# Nanobody mutations against an acyl carrier protein

The nanobody covers a largely helical surface on an acyl carrier protein from a Clostridiaceae bacterium. Aliphatic side chains and a tyrosine form an oily patch there, bordered by acidic residues. Nothing here is measured: the structures are predicted, and every effect comes from a computed assessment of the interface.

Target sequence: MKMPNQAKESIAKIVSGALAAVTGQSEDQFNEHTDLIRDLDMDSLALYELVIELEEHYHLQITDEDIDRIKTMGDIISFIGRKLDPGAK

Starting nanobody, the first lead: EVQLVESGGGLVQAGGSLGLSCSASGLTFRFYLTGWYRQAPGKQREFVARILSTSFPSYADTVKGRFTISRDNAKNTVYLQMNSLKPEDTAVYYCSSIDRRLRQYWGQGTLVTVSS

Here is the predicted structure of the unmutated complex.
Amino acid sequence: MKMPNQAKESIAKIVSGALAAVTGQSEDQFNEHTDLIRDLDMDSLALYELVIELEEHYHLQITDEDIDRIKTMGDIISFIGRKLDPGAK
Amino acid sequence: EVQLVESGGGLVQAGGSLGLSCSASGLTFRFYLTGWYRQAPGKQREFVARILSTSFPSYADTVKGRFTISRDNAKNTVYLQMNSLKPEDTAVYYCSSIDRRLRQYWGQGTLVTVSS
């Protein structure tokens, strides 16, 4: 059992589910390198819905500056990991 | 109470340019999905452009390459720069914001008339 990997896997599962719900696409197609725009064709509305879902689940506030730094599923996972444990990053 | 106020509408010749502004009270655009819709006489209101963040604007296909949406968080204002205007762009343009519960708020609209 790996304590940091277990937390990362939990975040990845939630993020994958949120992406599937917003895009209507299968989670089987997603990985850390999946690009939100180029691979999933997300527009600003889809991205906003994703932001809302993640904010509600994690009780976070996600700013426009945070959003500008996100391109892939892996970027989302890393961002959430930093917000939940800022001392670890 | 949310209030959205558009400005900048008017009469312009085909091929010309016009800039629209939307100012807000009761909301902070930085946390909202804000943009522009338009309604021509006898037509349904249609999406024009939305901006979530500087890196994430979206445009209707009919305006891509001609219109640019931007936001100034310090002034709590969203802009729509309209270039290469066509008579088909004639419409009332509405500022609209979508809150975190996906409720949509509307301004009063500003008329843009493009003459040939």

Numbering runs sequentially along each chain, with no antibody numbering scheme. Every mutation is in the binder, and each step is compared with the current lead.

## Step 1: R50G

Problem: What is the predicted effect of R50G on binding?

Solution: Negative, and strongly so. In CDR2, R50 only grazes target D43, S44 and L45, yet the glycine variant has no reliable pose. Those light contacts hardly explain the loss; arginine may support neighbouring side chains or complement the target's negative charge. The lead stays.

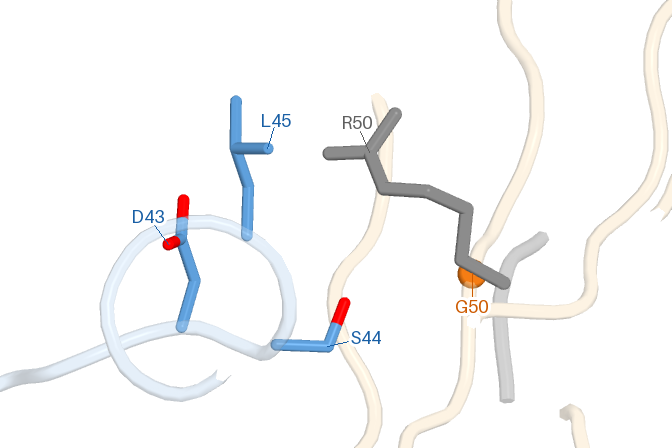
R50G beside target D43, S44 and L45, with the old side chain gray, the new one orange and the target's residues blue. Only one of the repeated predictions is pictured each time, with dashes for its possible hydrogen bonds; only those that persist from model to model count as bonds in the text.

## Step 2: L33I and S55D

Problem: What do L33I and S55D do to predicted affinity?

Solution: They lower it sharply. L33 in CDR1 rests against target S44, L45 and Y48, while S55 in CDR2 hydrogen-bonds to target D68. The variant cannot be placed with confidence. Isoleucine branches closer to the backbone, and aspartate may repel D68, so either could be responsible. Both are dropped.

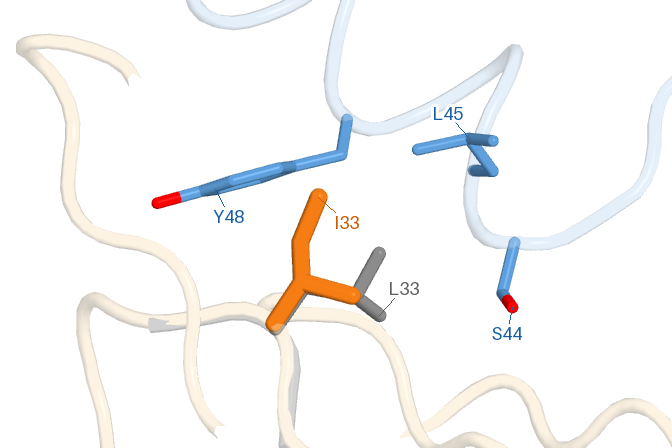
L33I, overlaid on the earlier pose, near target S44, L45 and Y48.

## Step 3: L33F

Problem: For predicted binding, is L33F an upgrade or a downgrade?

Solution: A large downgrade. Replacing only the leucine that meets target S44, L45 and Y48 leaves no convincing complex. Phenylalanine is also hydrophobic, which suggests that this spot needs a particular size and shape. L33 stays.

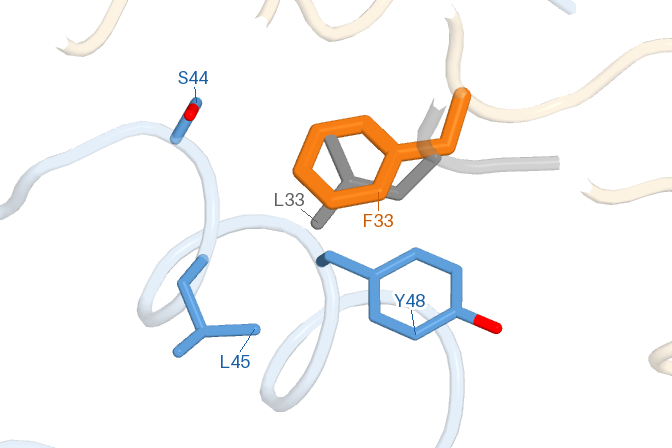
L33F beside target S44, L45 and Y48.

## Step 4: R30H, L33G, L52F and S58T

Problem: Explain whether the variant with R30H, L33G, L52F and S58T is expected to gain or lose affinity.

Solution: It is predicted to lose a great deal. In the current lead, R30 in CDR1 forms a salt bridge with target D64. In CDR2, L52 nestles against target L47, Y48 and I67, and S58 hydrogen-bonds to target S44. All these change as L33 loses its side chain, and no dependable pose emerges. The cause cannot be singled out, and nothing is kept.

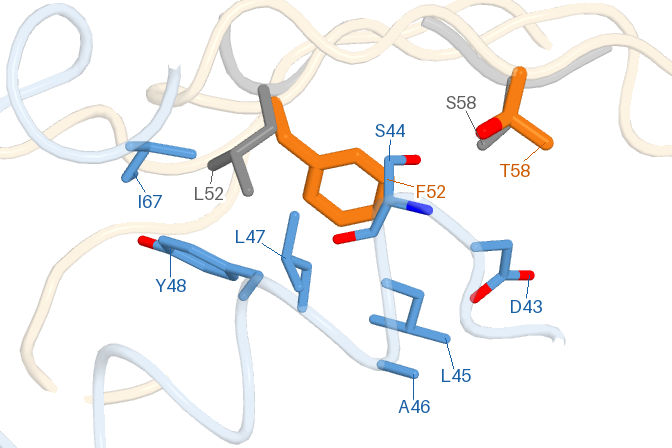
L52F and S58T, overlaid on the earlier pose, near target S44, L47, Y48 and I67.

## Step 5: L33I, S55N, F56L and R100Y

Problem: Is the computed effect of L33I, S55N, F56L and R100Y on affinity positive, negative or null?

Solution: Strongly negative. Besides altering L33 and S55, this step shrinks F56 in CDR2, which lies against target I37, L47 and I67. It also removes the charge with which R100 in CDR3 pairs with target E55. Any of these could contribute to the now uncertain pose. The lead is unchanged.

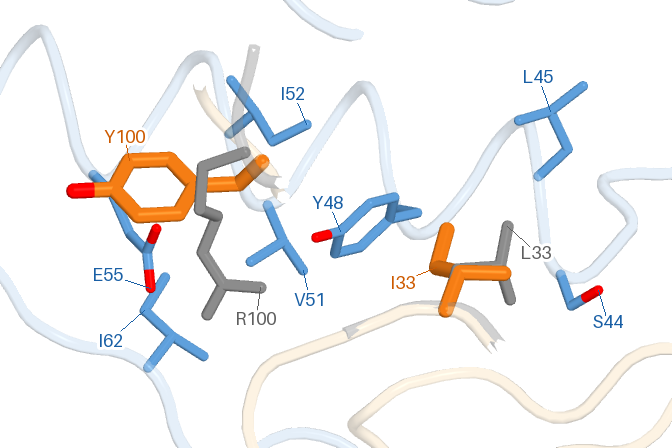
R100Y and L33I, overlaid on the earlier pose, near target L45, Y48, E55 and I62.

## Step 6: L52G and D99L

Problem: With L52G and D99L, is the binder predicted to be stronger or weaker than the current lead?

Solution: Much weaker. Glycine removes the side chain that meets target L47, Y48 and I67. D99 in CDR3 bonds to target Y48 through its backbone, so leucine might act indirectly by reshaping the loop. With no trustworthy pose, both explanations remain open. The pair is discarded.

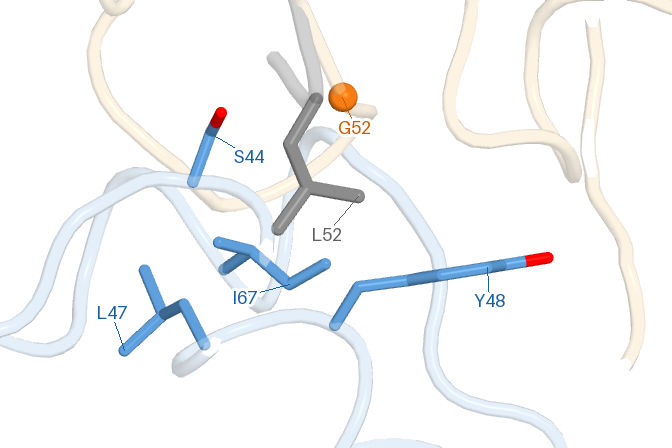
L52G, overlaid on the earlier pose, near target L47, Y48 and I67.

## Step 7: F56W

Problem: How does F56W affect modelled binding?

Solution: Positively. Tryptophan keeps phenylalanine's contacts with target I37, L47 and I67 and also reaches L36, M42 and D43. The larger ring probably fills this mostly hydrophobic pocket better, outweighing a lost contact between binder F31 and target Q61. This variant becomes the current lead.

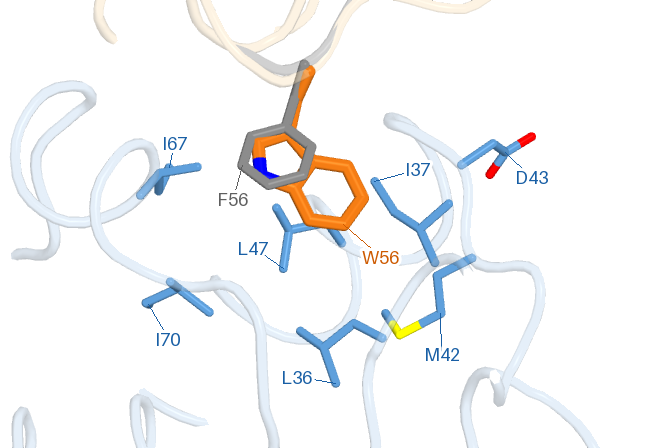
F56W among target L36, I37, M42, D43, L47 and I67.

## Step 8: R30S and I98L

Problem: What do R30S and I98L do to expected affinity?

Solution: They raise it. R30, which in the current lead forms salt bridges with target D64 and E65, becomes a serine that just brushes D64. In CDR3, L98 keeps isoleucine's packing and backbone hydrogen bond with target Y48. The contacts do not explain the gain or assign it to either mutation, but those salt bridges appear dispensable. Both mutations join the lead.

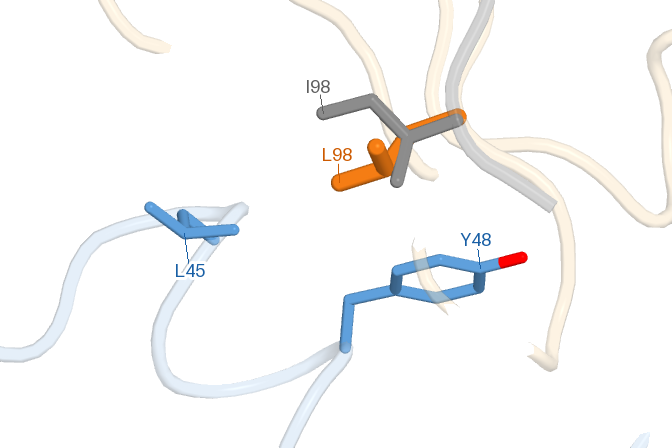
I98L beside target L45 and Y48.

## Step 9: S53G

Problem: Does S53G upgrade or downgrade predicted binding?

Solution: Neither; it is a sideways move. S53 in CDR2 sits against target D64 and I67 and hydrogen-bonds to D68, whereas glycine makes only glancing contact. New hydrogen bonds link binder S30 to target D64, T54 to D68, and W56 to the I67 backbone. These may offset the losses, which include binder N73's bond to D64 and W56's contacts with M42 and D43. The lead keeps S53.

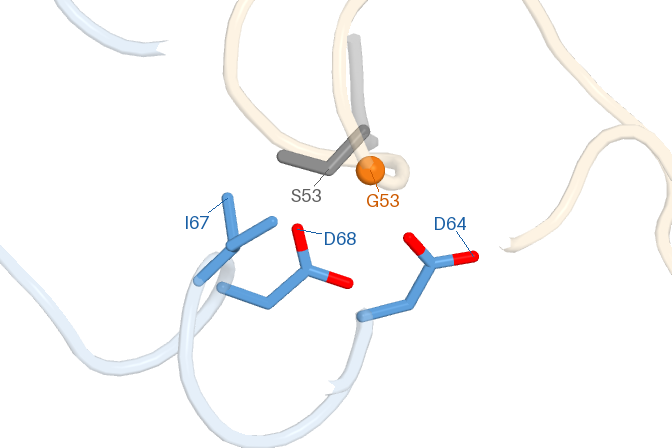
S53G beside target D64, I67 and D68.

## Step 10: Y32D and D99S

Problem: Explain whether Y32D with D99S gains or loses predicted affinity against the current lead.

Solution: It loses heavily. Y32 in CDR1 skims target Y48, while aspartate finds no lasting contact; S99 preserves the backbone bond to Y48. Binder F31 trades its own backbone bond to Y48 for packing against target Y48, V51 and I67. Binder L52 loses touch with I67, and S53 with D64. The loops may be settling less favorably, though either mutation could be the cause. Neither is kept.

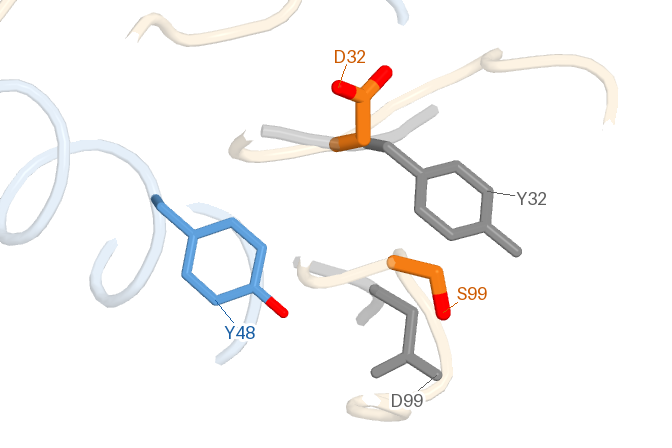
D99S and Y32D near target Y48.

## Step 11: F31G

Problem: Is the modelled effect of F31G on affinity positive, negative or null?

Solution: Essentially null. In the current lead, F31 in CDR1 again touches target Q61. Glycine gives that up, but keeps the backbone bond to target Y48 and adds one to D64. Binder S30 also bonds to D64, while N73 lets go. The ring seems expendable when the backbone can make polar contacts. The lead retains F31.

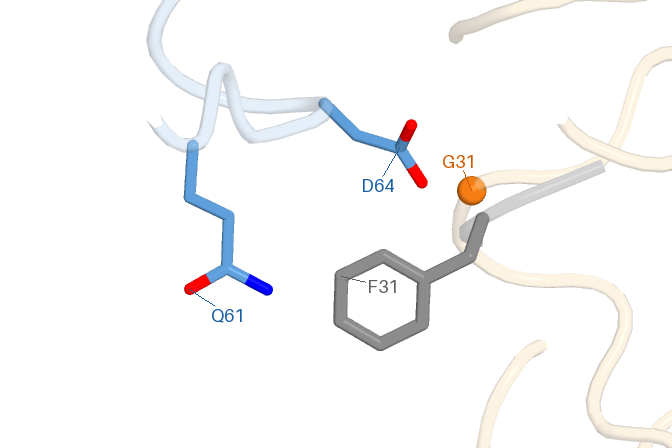
F31G near target Q61 and D64.

## Step 12: S30W, L52M, S53T and D99N

Problem: Do S30W, L52M, S53T and D99N make a stronger or weaker predicted binder?

Solution: A far weaker one. S30 and S53, both beside target D64, grow larger. L52 loses its branched shape against target L47, Y48 and I67, and D99 loses its charge. Crowding or poorer packing is plausible, but the pose is too uncertain to tell. The lead stands.

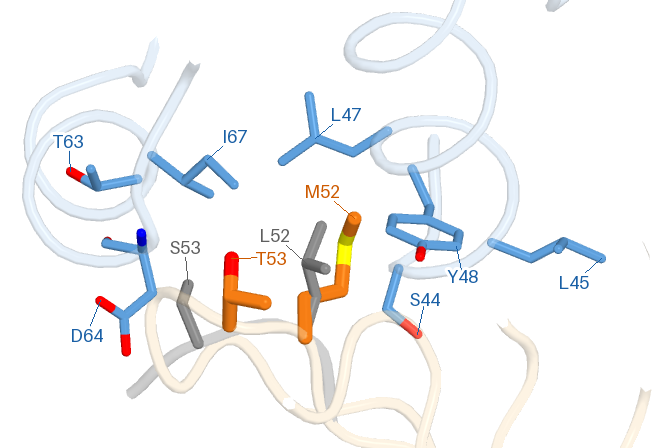
L52M and S53T, overlaid on the earlier pose, near target L47, Y48, D64 and I67.

## Step 13: F31W, L33S, S55E and L98A

Problem: What is the computed effect of F31W, L33S, S55E and L98A on binding?

Solution: Negative, by a wide margin. L33 and L98 both cover target Y48, and both shrink. Glutamate replaces a hydrogen-bond partner of target D68 with a like charge, while tryptophan adds bulk near target Q61. No credible pose results, possibly for several of these reasons. All are dropped.

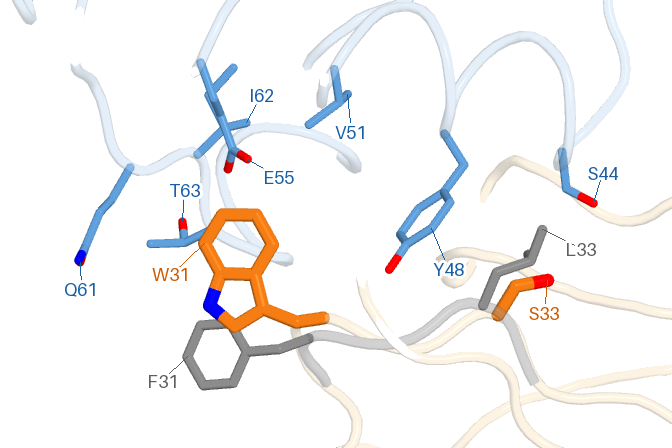
F31W and L33S near target S44, Y48 and Q61.

## Step 14: L52S and L98M

Problem: What happens to predicted affinity with L52S and L98M?

Solution: It falls steeply. Serine is a small, polar substitute for the leucine against target L47, Y48 and I67, and methionine alters the shape beside Y48. The pose is unresolved. Every variant replacing L52 fares badly, which suggests that leucine fits well, although each carries other mutations too. Both leucines stay.

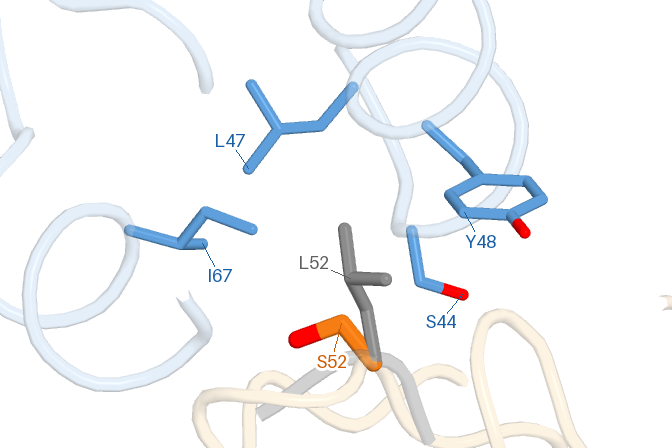
L52S, overlaid on the earlier pose, near target L47, Y48 and I67.

## Step 15: S53Y and S55Y

Problem: For modelled binding, is the variant with S53Y and S55Y an upgrade or a downgrade?

Solution: A severe downgrade. Both serines hydrogen-bond to target D68 at close range, and the variant has no well-defined placement. Tyrosine also offers a hydroxyl, but at the end of a ring that may be too large for one or both positions. The lead is unchanged.

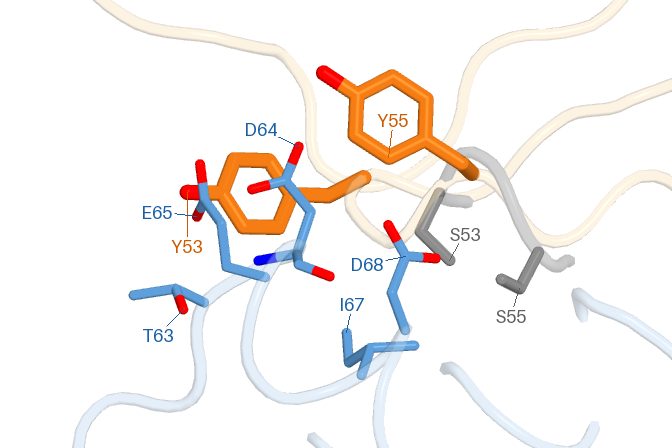
S53Y and S55Y, overlaid on the earlier pose, near target D64, I67 and D68.

## Step 16: F31G, Y32H, S53G and L102Q

Problem: Explain whether combining F31G, Y32H, S53G and L102Q is predicted to gain or lose affinity.

Solution: It gains predicted affinity. G31 bonds through its backbone to target D64 in place of Y48, H32 has no persistent contact, and G53 lightly touches D64, I67 and D68. In CDR3, Q102 keeps leucine's packing against target Y48 and I52.

Hydrogen bonds appear from binder S30 to target D64, T54 to D68, and W56 to the I67 backbone, while L98 and R100 lose theirs to Y48. The glycines may let the loops settle against the acidic rim. Each is neutral alone, however, and the other mutations are never tested separately, so credit belongs to the combination. It becomes the current lead.

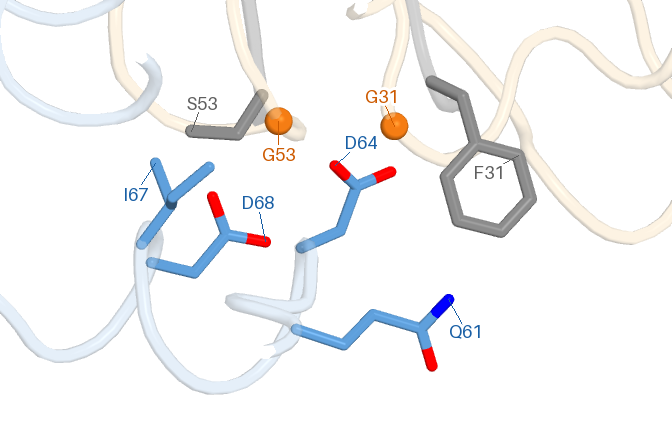
S53G and F31G near target Q61, D64, I67 and D68.

## The resulting design

The best design is the lead from step 16, carrying R30S, F31G, Y32H, S53G, F56W, I98L and L102Q. Its interface is confidently modelled, and its predicted binding is far better than that of the starting nanobody.

Final sequence: EVQLVESGGGLVQAGGSLGLSCSASGLTFSGHLTGWYRQAPGKQREFVARILGTSWPSYADTVKGRFTISRDNAKNTVYLQMNSLKPEDTAVYYCSSLDRRQRQYWGQGTLVTVSS

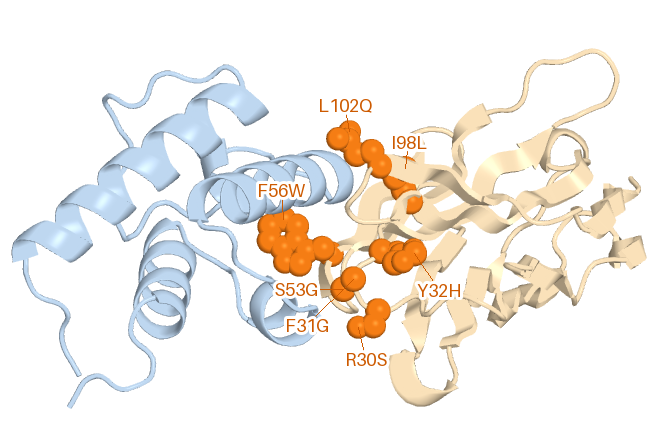
The whole final complex, with the target pale blue, the binder pale orange and side chains that differ from the start as orange spheres.

## What this target wants from a binder

The predictions favor a well-fitted hydrophobic centre. Tryptophan at binder position 56 fills the pocket formed by target L36, I37, M42, L47 and I67, and is the only mutation to help on its own. Leucines at 33, 52 and 98 surround target Y48, with Q102 lying against Y48 and I52.

At the acidic rim, they favor small residues and hydrogen-bond donors. Binder S30, the G31 backbone and framework N73 meet target D64, while T54 and S55 meet D68 and S58 meets S44. Framework R71 and CDR3 R100 supply positive charges for target D64 and E55. R50, which ends up against target L45, appears to matter more than its light initial contacts suggest.

The clearest changes to avoid are glycine at 50 and phenylalanine at 33. Evidence from combined mutations also argues, less firmly, against replacing L52 or D99, placing acids at 32 or 55, and putting bulky rings at 53 and 55.